# Nanobody variants against a Pontibacter DUF6980 protein

The target was a DUF6980 domain-containing protein from Pontibacter.

Target sequence: MELEQFKELHARFFGKELPEEVTASEEYEAYIDAIHENEECYNWATAEKLKASGFDYEGYCCMMMADKVHESLDEDGEVKYDDPDVIINKWDEGLYGIPVYNGSATMVVINYCPWCGSKLIK

Starting nanobody sequence: EVQLVESGGGLVQPGRSLTLSCAASGFTFSNSYMGWYRQAPGKQRELVAAILDSDTIEADSVKGRFTISRDNAKNSIYLQMNSLRPEDTALYYCARLKMQGSRDKEVWGQGTQVTVSS

Computed backbone of the complex, before any changes:
């Protein structure tokens, strides 16, 4: 699926209450498949989501990292402490850590993005 | 009120050593990740070294030459700088590492100047 076709489908389907005839269609299935299987479509859709929430995603090495840092923050933009669904925290200086939930506030610092492989501290 | 006071800078010849100190107050020091930063003229401020608990991180440019340490009883961190080079010339700051989304205010001291010149 080309990105321009995906964008058109996204405008039609995203955030809408859709009848069964639509959600059972081949077109809708292709749209859902593109989110999961097409990197360009995933990146665009994720950027639109982050833009709509007011999150500045452009400074990140990839959209997956940006999305995971965004998920570490609540709707007010504050850190979700002790939330086991949070897998990445970021410090302002480009330091990233994986929280460890073992009864103490432990972090494992990472030097490379686990999704795109970019070096995080230069 | 958070306060960070850097000291120990000076003018030194290449190849010599300096130890920087940072006295911190106004926050729970023992549970905070701390770092040394530097800013050379015309450049952005950059992280030089960080210390979490006993784990340390060093920028590639200083790895093997600089060592960060902390003393929780004195609310202090230190930077041992060995084999100093002219390119290490900068204003050096200590700071509490700020997690993105933390309510903590960003606070910087005046810094301590390190000048490495023959």
């Amino acid at each position: 699926m080309e990105l321009e076709q995906f964008k058109e489908l996204h405008a039609r389907f995203f955030g809408k209450e859709l009848p069964e005839e639509v959600t059972a269609s081949e077109e809708y299935e292709a749209y859902i498949d593109a989110i999961h299987e097409n990197e360009e479509c995933y990146n665009w859709a994720t950027a639109e989501k982050l833009k709509a929430s007011g999150f500045d995603y452009e400074g990140y090495c990839c959209m997956m990292m940006a999305d995971k840092v965004h998920e570490s923050l609540d709707e007010d933009g504050e850190v979700k402490y002790d939330d086991p669904d949070v897998i990445i925290n970021k410090w302002d200086e480009g330091l990233y850590g994986i929280p460890v939930y073992n009864g103490s506030a432990t972090m494992v610092v990472i030097n490379y993005c686990p999704w795109c492989g970019s070096k995080l501290i230069k | 009120e958070v306060q960070l006071v850097e000291s120990g800078g000076g003018l030194v010849q290449p190849g010599r050593s300096l130890t920087l100190s940072c006295a911190a107050s106004g926050f729970t020091f023992s549970n905070s990740y701390m770092g040394w930063y530097r800013q050379a003229p015309g450049k952005q401020r950059e992280l030089v070294a960080a210390i979490l608990d006993s784990d340390t991180i060093e920028a590639d440019s200083v790895k093997g030459r600089f060592t960060i340490s902390r003393d929780n009883a004195k609310n202090s961190i230190y930077l041992q700088m060995n084999s100093l080079r002219p390119e290490d010339t900068a204003l050096y700051y200590c700071a509490r590492l700020k997690m993105q989304g933390s309510r903590d205010k960003e606070v910087w001291g005046q810094g301590t100047q390190v000048t490495v010149s023959s």

All structures and binding outcomes here are computed predictions, with no experimental measurements behind them.

## 1. Q100I

Benchmarked against the starting design, the Q100I variant ranked higher for predicted binding. In the binder's CDR3, glutamine had hydrogen-bonded to target Y60 and rested against target K90, with which it also shared a backbone hydrogen bond. Isoleucine gave up Y60, kept both interactions with K90 and added packing against target W91. Nonpolar contact along this strand was apparently worth more than the polar bond. This variant became the baseline.

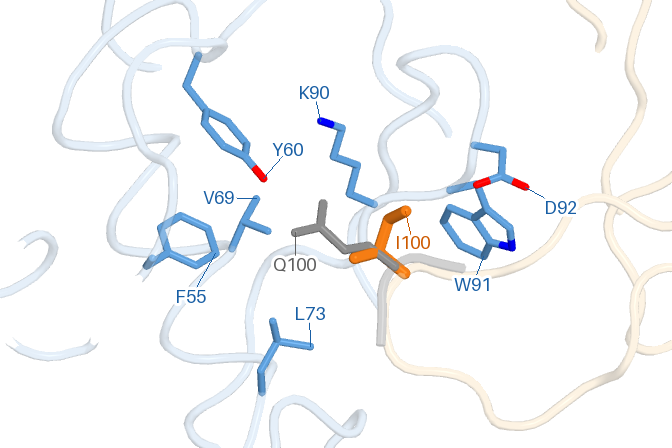
Q100I, with the old side chain in gray, the new one in orange and target residues, including Y60, K90 and W91, in blue. Dashes in these pictures mark polar contacts in a single prediction; the text counts only contacts that most of the models share.

## 2. I57W

Predicted binding after I57W was sharply reduced. The CDR2 isoleucine had sat against target L95 and I121, whereas the tryptophan variant could not be placed reliably. The large indole may have been hard to accommodate in this background, and the baseline kept I57.

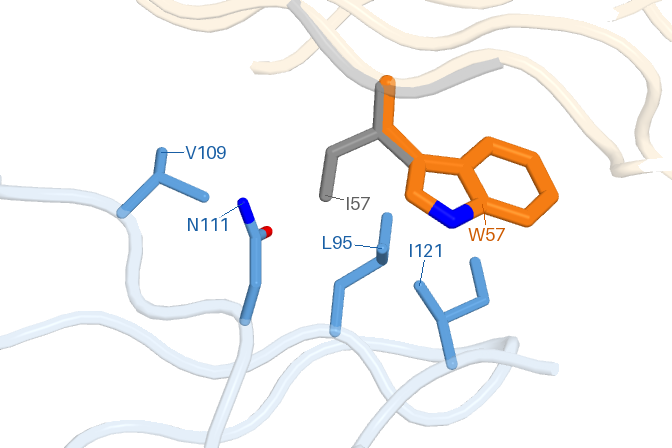
I57W, overlaid on the earlier design's pose, with target L95, V109, N111 and I121.

## 3. G101I

For the G101I variant, predicted affinity fell far below the baseline. Binder G101, in CDR3, had made a backbone hydrogen bond to V79 in a target loop, and no dependable complex emerged with isoleucine. Glycine permits close approaches and backbone angles that a branched residue resists, and either could have mattered here.

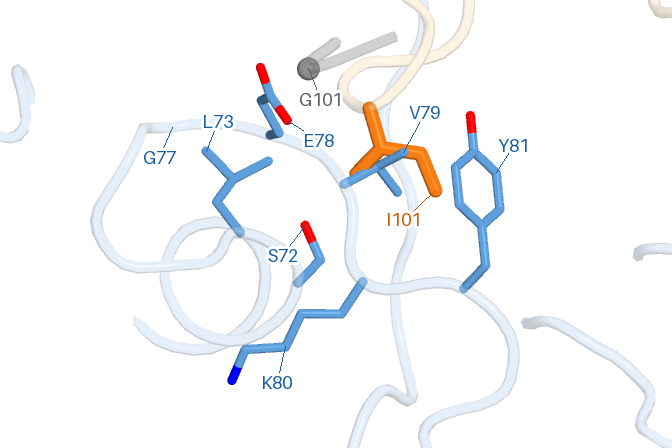
G101I, superimposed on the earlier design's pose, with target L73, G77, E78, V79 and Y81.

## 4. Y33I

Set against the baseline, Y33I ranked about equally for predicted binding. The CDR1 tyrosine had covered target W91, L95 and V109. Isoleucine reached only W91, and binder D55 also lost its contact with target V109. The smaller footprint carried no evident cost, suggesting that the ring was dispensable, but the mutation was not carried forward.

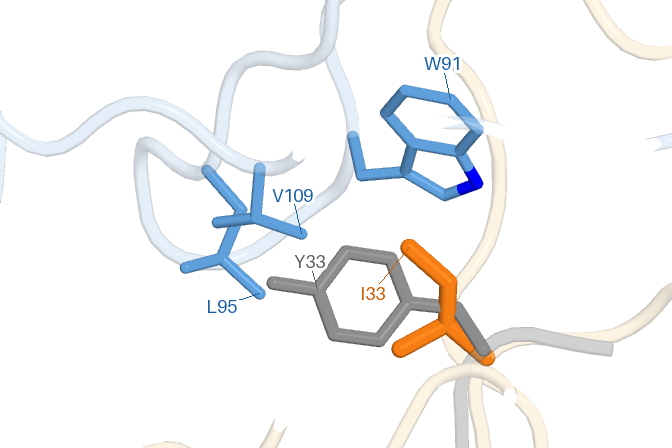
Y33I beside target W91, L95 and V109.

## 5. I100F

Modelled binding after I100F was much weaker. Binder I100 had lain against target K90 and W91 while its main chain bonded to K90; with phenylalanine, the binding mode became uncertain. Both side chains are hydrophobic, so the difficulty probably lay in the size or shape of the rigid ring.

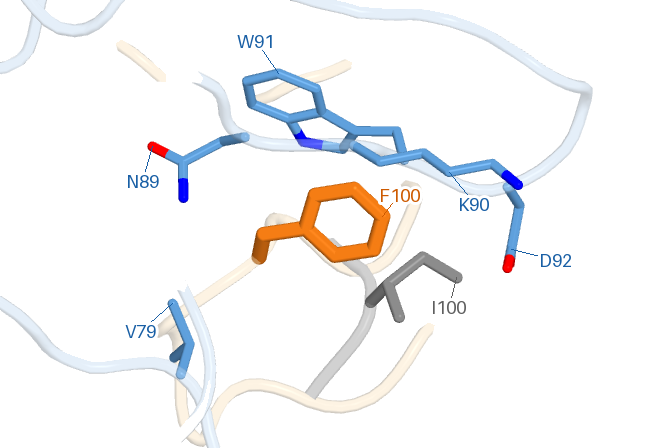
I100F, laid onto the earlier design's pose, with target V79, N89, K90, W91 and D92.

## 6. G101S

With G101S, expected affinity dropped steeply relative to the baseline. The complex was too uncertain to show whether the backbone bond to target V79 survived. Since small, polar serine fared badly just as isoleucine had, binder position 101 seemed to need either glycine's flexibility or its lack of a side chain.

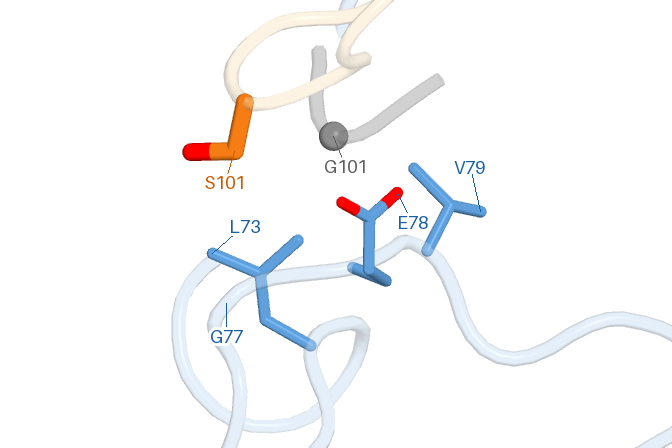
G101S near target L73, G77, E78 and V79.

## 7. K98Y

Compared with the baseline, K98Y ranked lower for predicted binding. This CDR3 lysine had engaged target D92 through a backbone hydrogen bond, and the tyrosine variant had no well-defined placement. Tyrosine offers the same backbone groups, so that bond alone did not explain the decline. Losing a positive charge near the aspartate may have contributed.

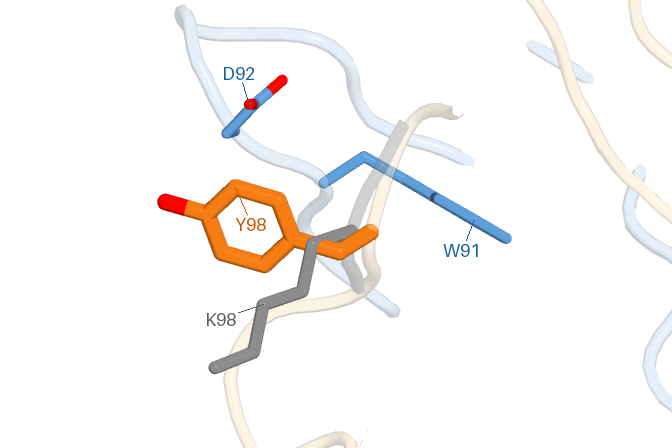
K98Y alongside target W91 and D92.

## 8. R103Y

Computed binding after R103Y was reduced. The CDR3 arginine had lain along E78 in a target loop and formed a salt bridge with it. The tyrosine variant gave no trustworthy geometry, but a neutral phenol cannot replace an ion pair, which made the lost charge a plausible cause.

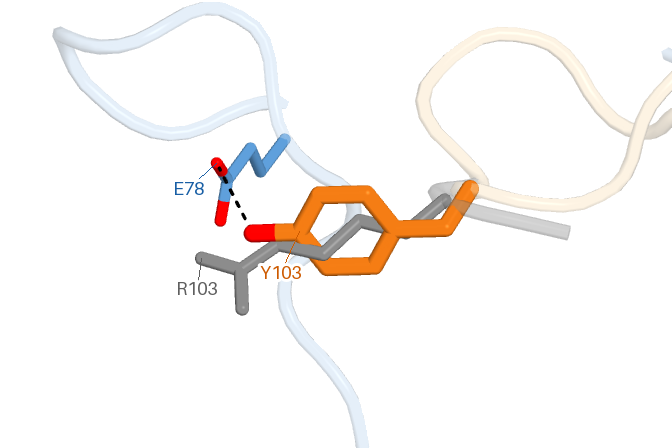
R103Y with target E78.

## 9. S102F

For S102F, predicted affinity fell a long way below the baseline. The CDR3 serine had only grazed target V79 and Y81, yet phenylalanine left the nanobody without a convincing position on the target. Such light contacts hardly accounted for the loss. The ring may instead have crowded the target or distorted the loop beside binder G101.

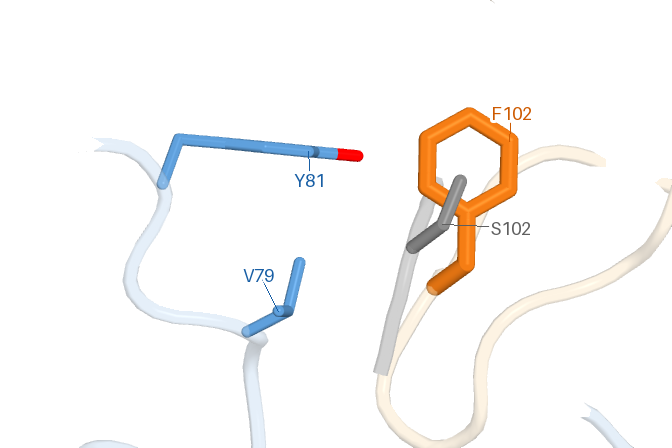
S102F near target V79 and Y81.

## 10. N31G

The N31G variant ranked about level with the baseline for predicted binding. Asparagine in CDR1 had touched A105 in a target loop, while glycine made no persistent contact. That interaction appeared to contribute little. The baseline still carried Q100I alone.

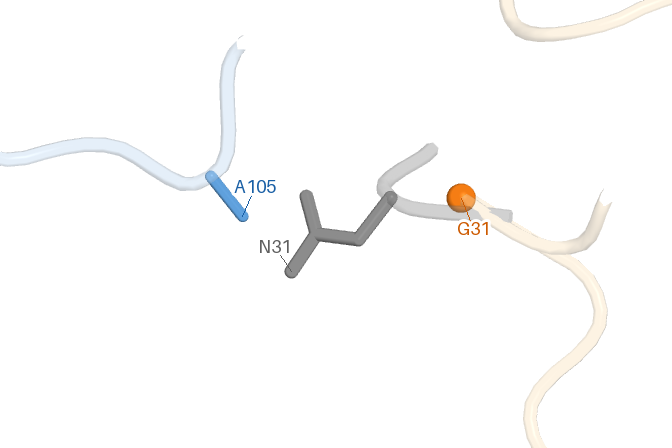
N31G with target A105.

## 11. L97I

Predicted binding after L97I was greatly improved. In the baseline, this CDR3 leucine had contacted only target L95. Isoleucine kept that contact and also met target W91 and D92, although binder Y33 lost touch with target V109. The two isomers differ in where they branch, so the gain probably came from a better fit against the target's strands. Q100I+L97I became the baseline.

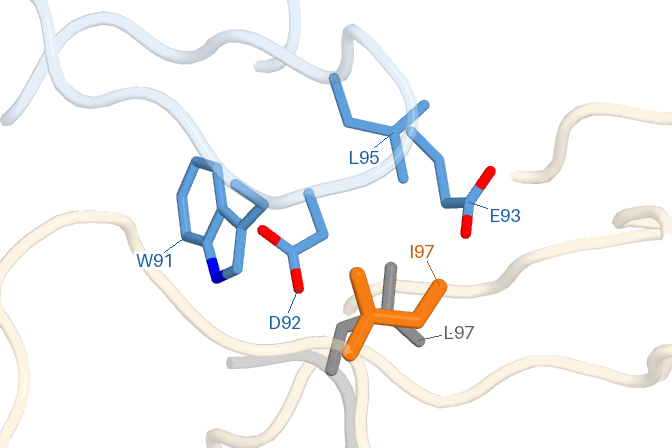
L97I with target W91, D92, E93 and L95.

## 12. N31D

For N31D, expected affinity stayed roughly level with the new baseline. Asparagine and aspartate both merely brushed target A105. Together with the glycine result, this suggested that binder position 31 was too peripheral for a negative charge or a missing side chain to matter much. N31 was retained.

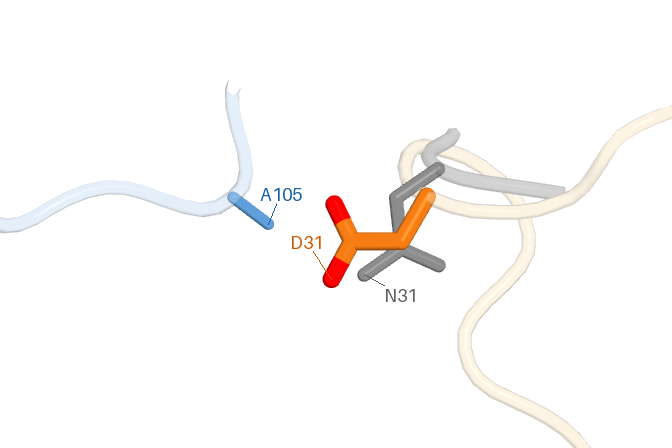
N31D near target A105.

## 13. I100H

Benchmarked against the baseline, I100H ranked lower for predicted binding. Histidine preserved the backbone bond and packing with target K90 but lost the contacts isoleucine made with target W91 and D92. Like the original glutamine, the more polar residue seemed to hold the backbone in register while covering less of the strand.

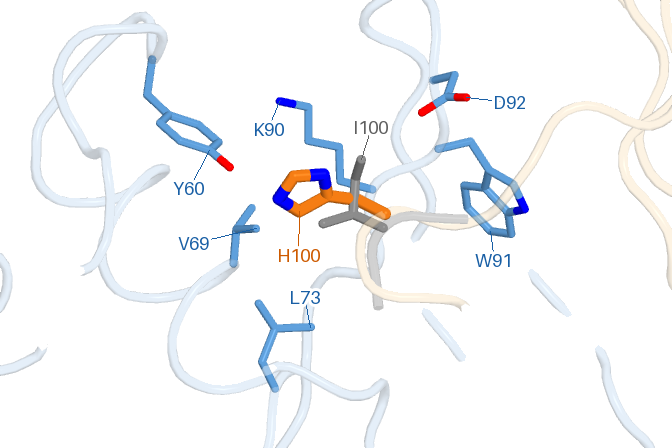
I100H among target Y60, L73, K90, W91 and D92.

## 14. I100K

Modelled binding after I100K was severely reduced. Isoleucine's fit against target K90, W91 and D92 gave way to an unresolved binding mode. Lysine would have brought a charge onto a surface that seemed to prefer a compact hydrocarbon, and repulsion from target K90 could have added to the cost.

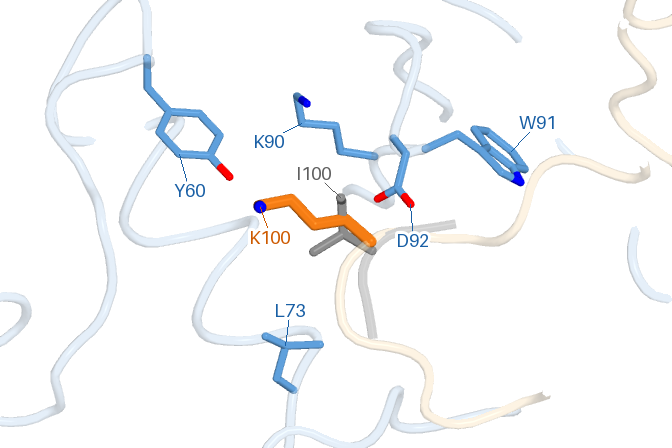
I100K with target Y60, L73, K90, W91 and D92.

## 15. R103K

With R103K, predicted affinity held about steady. Lysine reproduced both the packing and the salt bridge that arginine made with target E78. Read alongside the tyrosine variant, this implied that a long, positive side chain mattered more than the guanidinium group itself. The baseline kept arginine.

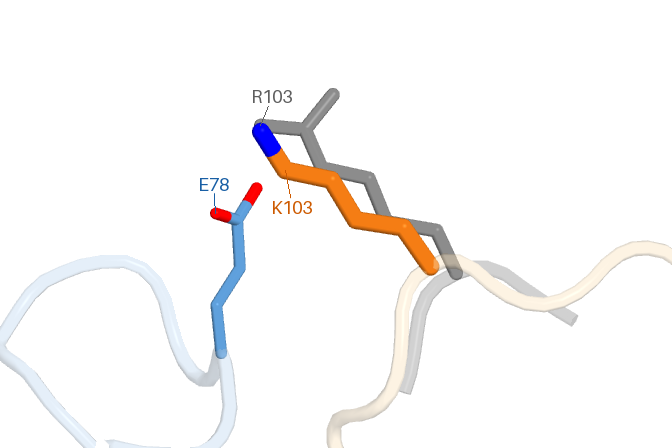
R103K beside target E78.

## 16. Y33W

Against the baseline, Y33W ranked about equally for computed binding. Tryptophan maintained the contacts with target W91 and L95 and extended to target V109, but binder L52 and I97 both lost contact with W91. The gains and losses may have cancelled, and tyrosine stayed.

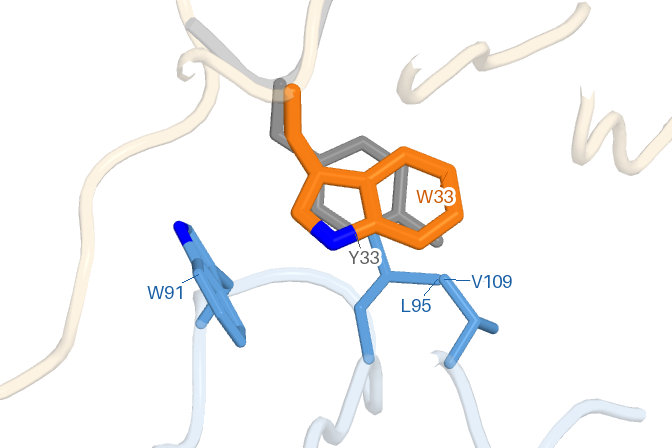
Y33W with target W91, L95 and V109.

## 17. K98I

Predicted binding after K98I was far weaker. Lysine's backbone had bonded to target D92, whereas the isoleucine variant yielded no reliable arrangement to inspect. Although isoleucine had helped at binder positions 97 and 100, position 98 seemed to prefer the charge or flexibility of lysine.

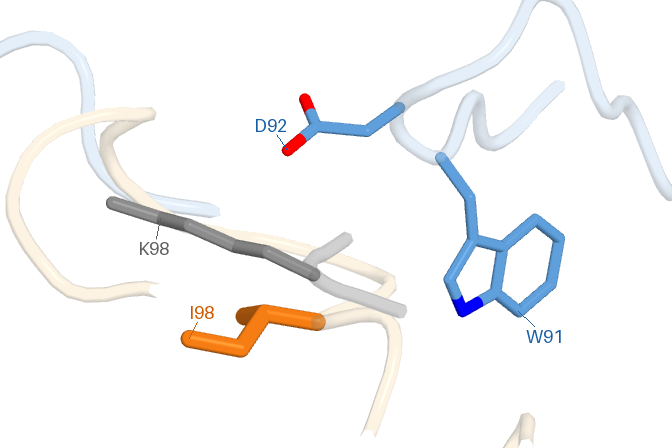
K98I, overlaid on the earlier design's pose, with target W91 and D92.

## 18. I57W

For I57W on the Q100I+L97I baseline, predicted affinity rose. Isoleucine and tryptophan each leaned on target I121, so the contacts offered no clear explanation, though the indole may have buried more surface. The same mutation had been strongly unfavorable in variant 2, whose background differed only in lacking L97I. That CDR3 change perhaps altered how the nanobody sat enough to admit the ring. W57 joined the baseline.

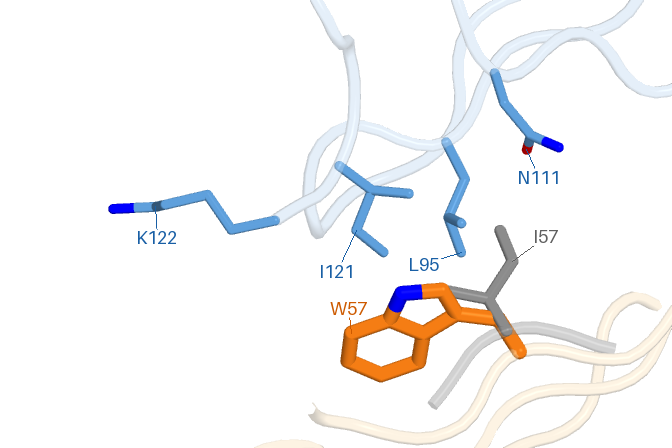
I57W with target L95, N111, I121 and K122.

## 19. K98V

Compared with that baseline, K98V ranked far lower for predicted binding. Valine kept the backbone bond to target D92. Elsewhere, binder D55 gained a hydrogen bond to the backbone of target V109, and binder D60 formed a salt bridge with target K119. However, binder E106 now lay close to target D92, bringing like charges together. Lysine may have offset this acidic pairing, which would fit the losses with tyrosine and isoleucine as well. K98 was retained.

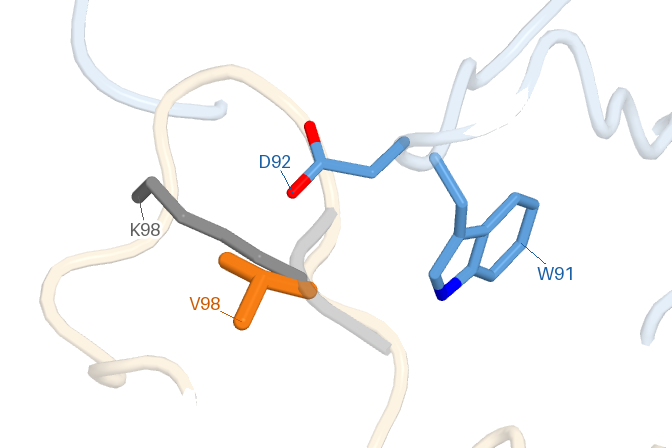
K98V alongside target W91 and D92.

## The final design

The best design was I57W+L97I+Q100I, which ranked far above the start for predicted binding and had a confidently modelled interface.

Final sequence: EVQLVESGGGLVQPGRSLTLSCAASGFTFSNSYMGWYRQAPGKQRELVAAILDSDTWEADSVKGRFTISRDNAKNSIYLQMNSLRPEDTALYYCARIKMIGSRDKEVWGQGTQVTVSS

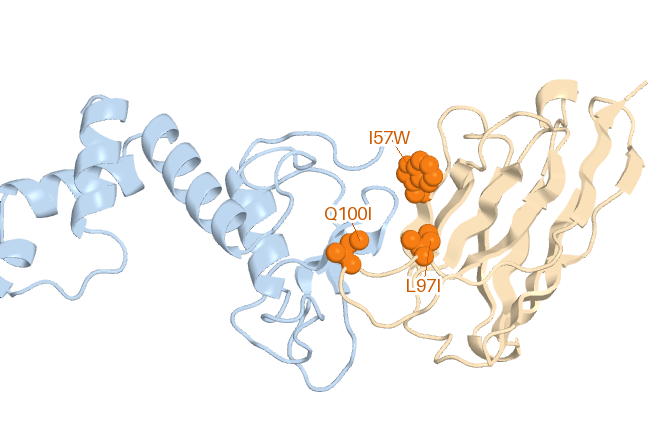
The final complex, with the target in pale blue, the binder in pale orange and the side chains of I57W+L97I+Q100I as orange spheres.

## What this target wants from a binder

The predictions favored a CDR3 anchored through its main chain, with binder K98, I100 and G101 hydrogen-bonded to target D92, K90 and V79, respectively. Around it, binder Y33, L52, I97, M99 and I100 gathered on target W91, while framework residues Y37 and L47 met target E93.

On the binder, the preferred side chains were isoleucine at 97 and 100, lysine at 98, glycine at 101 and either arginine or lysine at 103, facing target E78. Tryptophan at 57, against target I121, was favored only with I97 present. Position 33 accepted the other hydrophobic residues tried, and position 31 tolerated glycine or aspartate.

The predictions argued against aromatic, polar or positively charged residues at 100, hydrophobic replacements for K98, a side chain at 101, a bulky ring at 102 and loss of the positive charge at 103.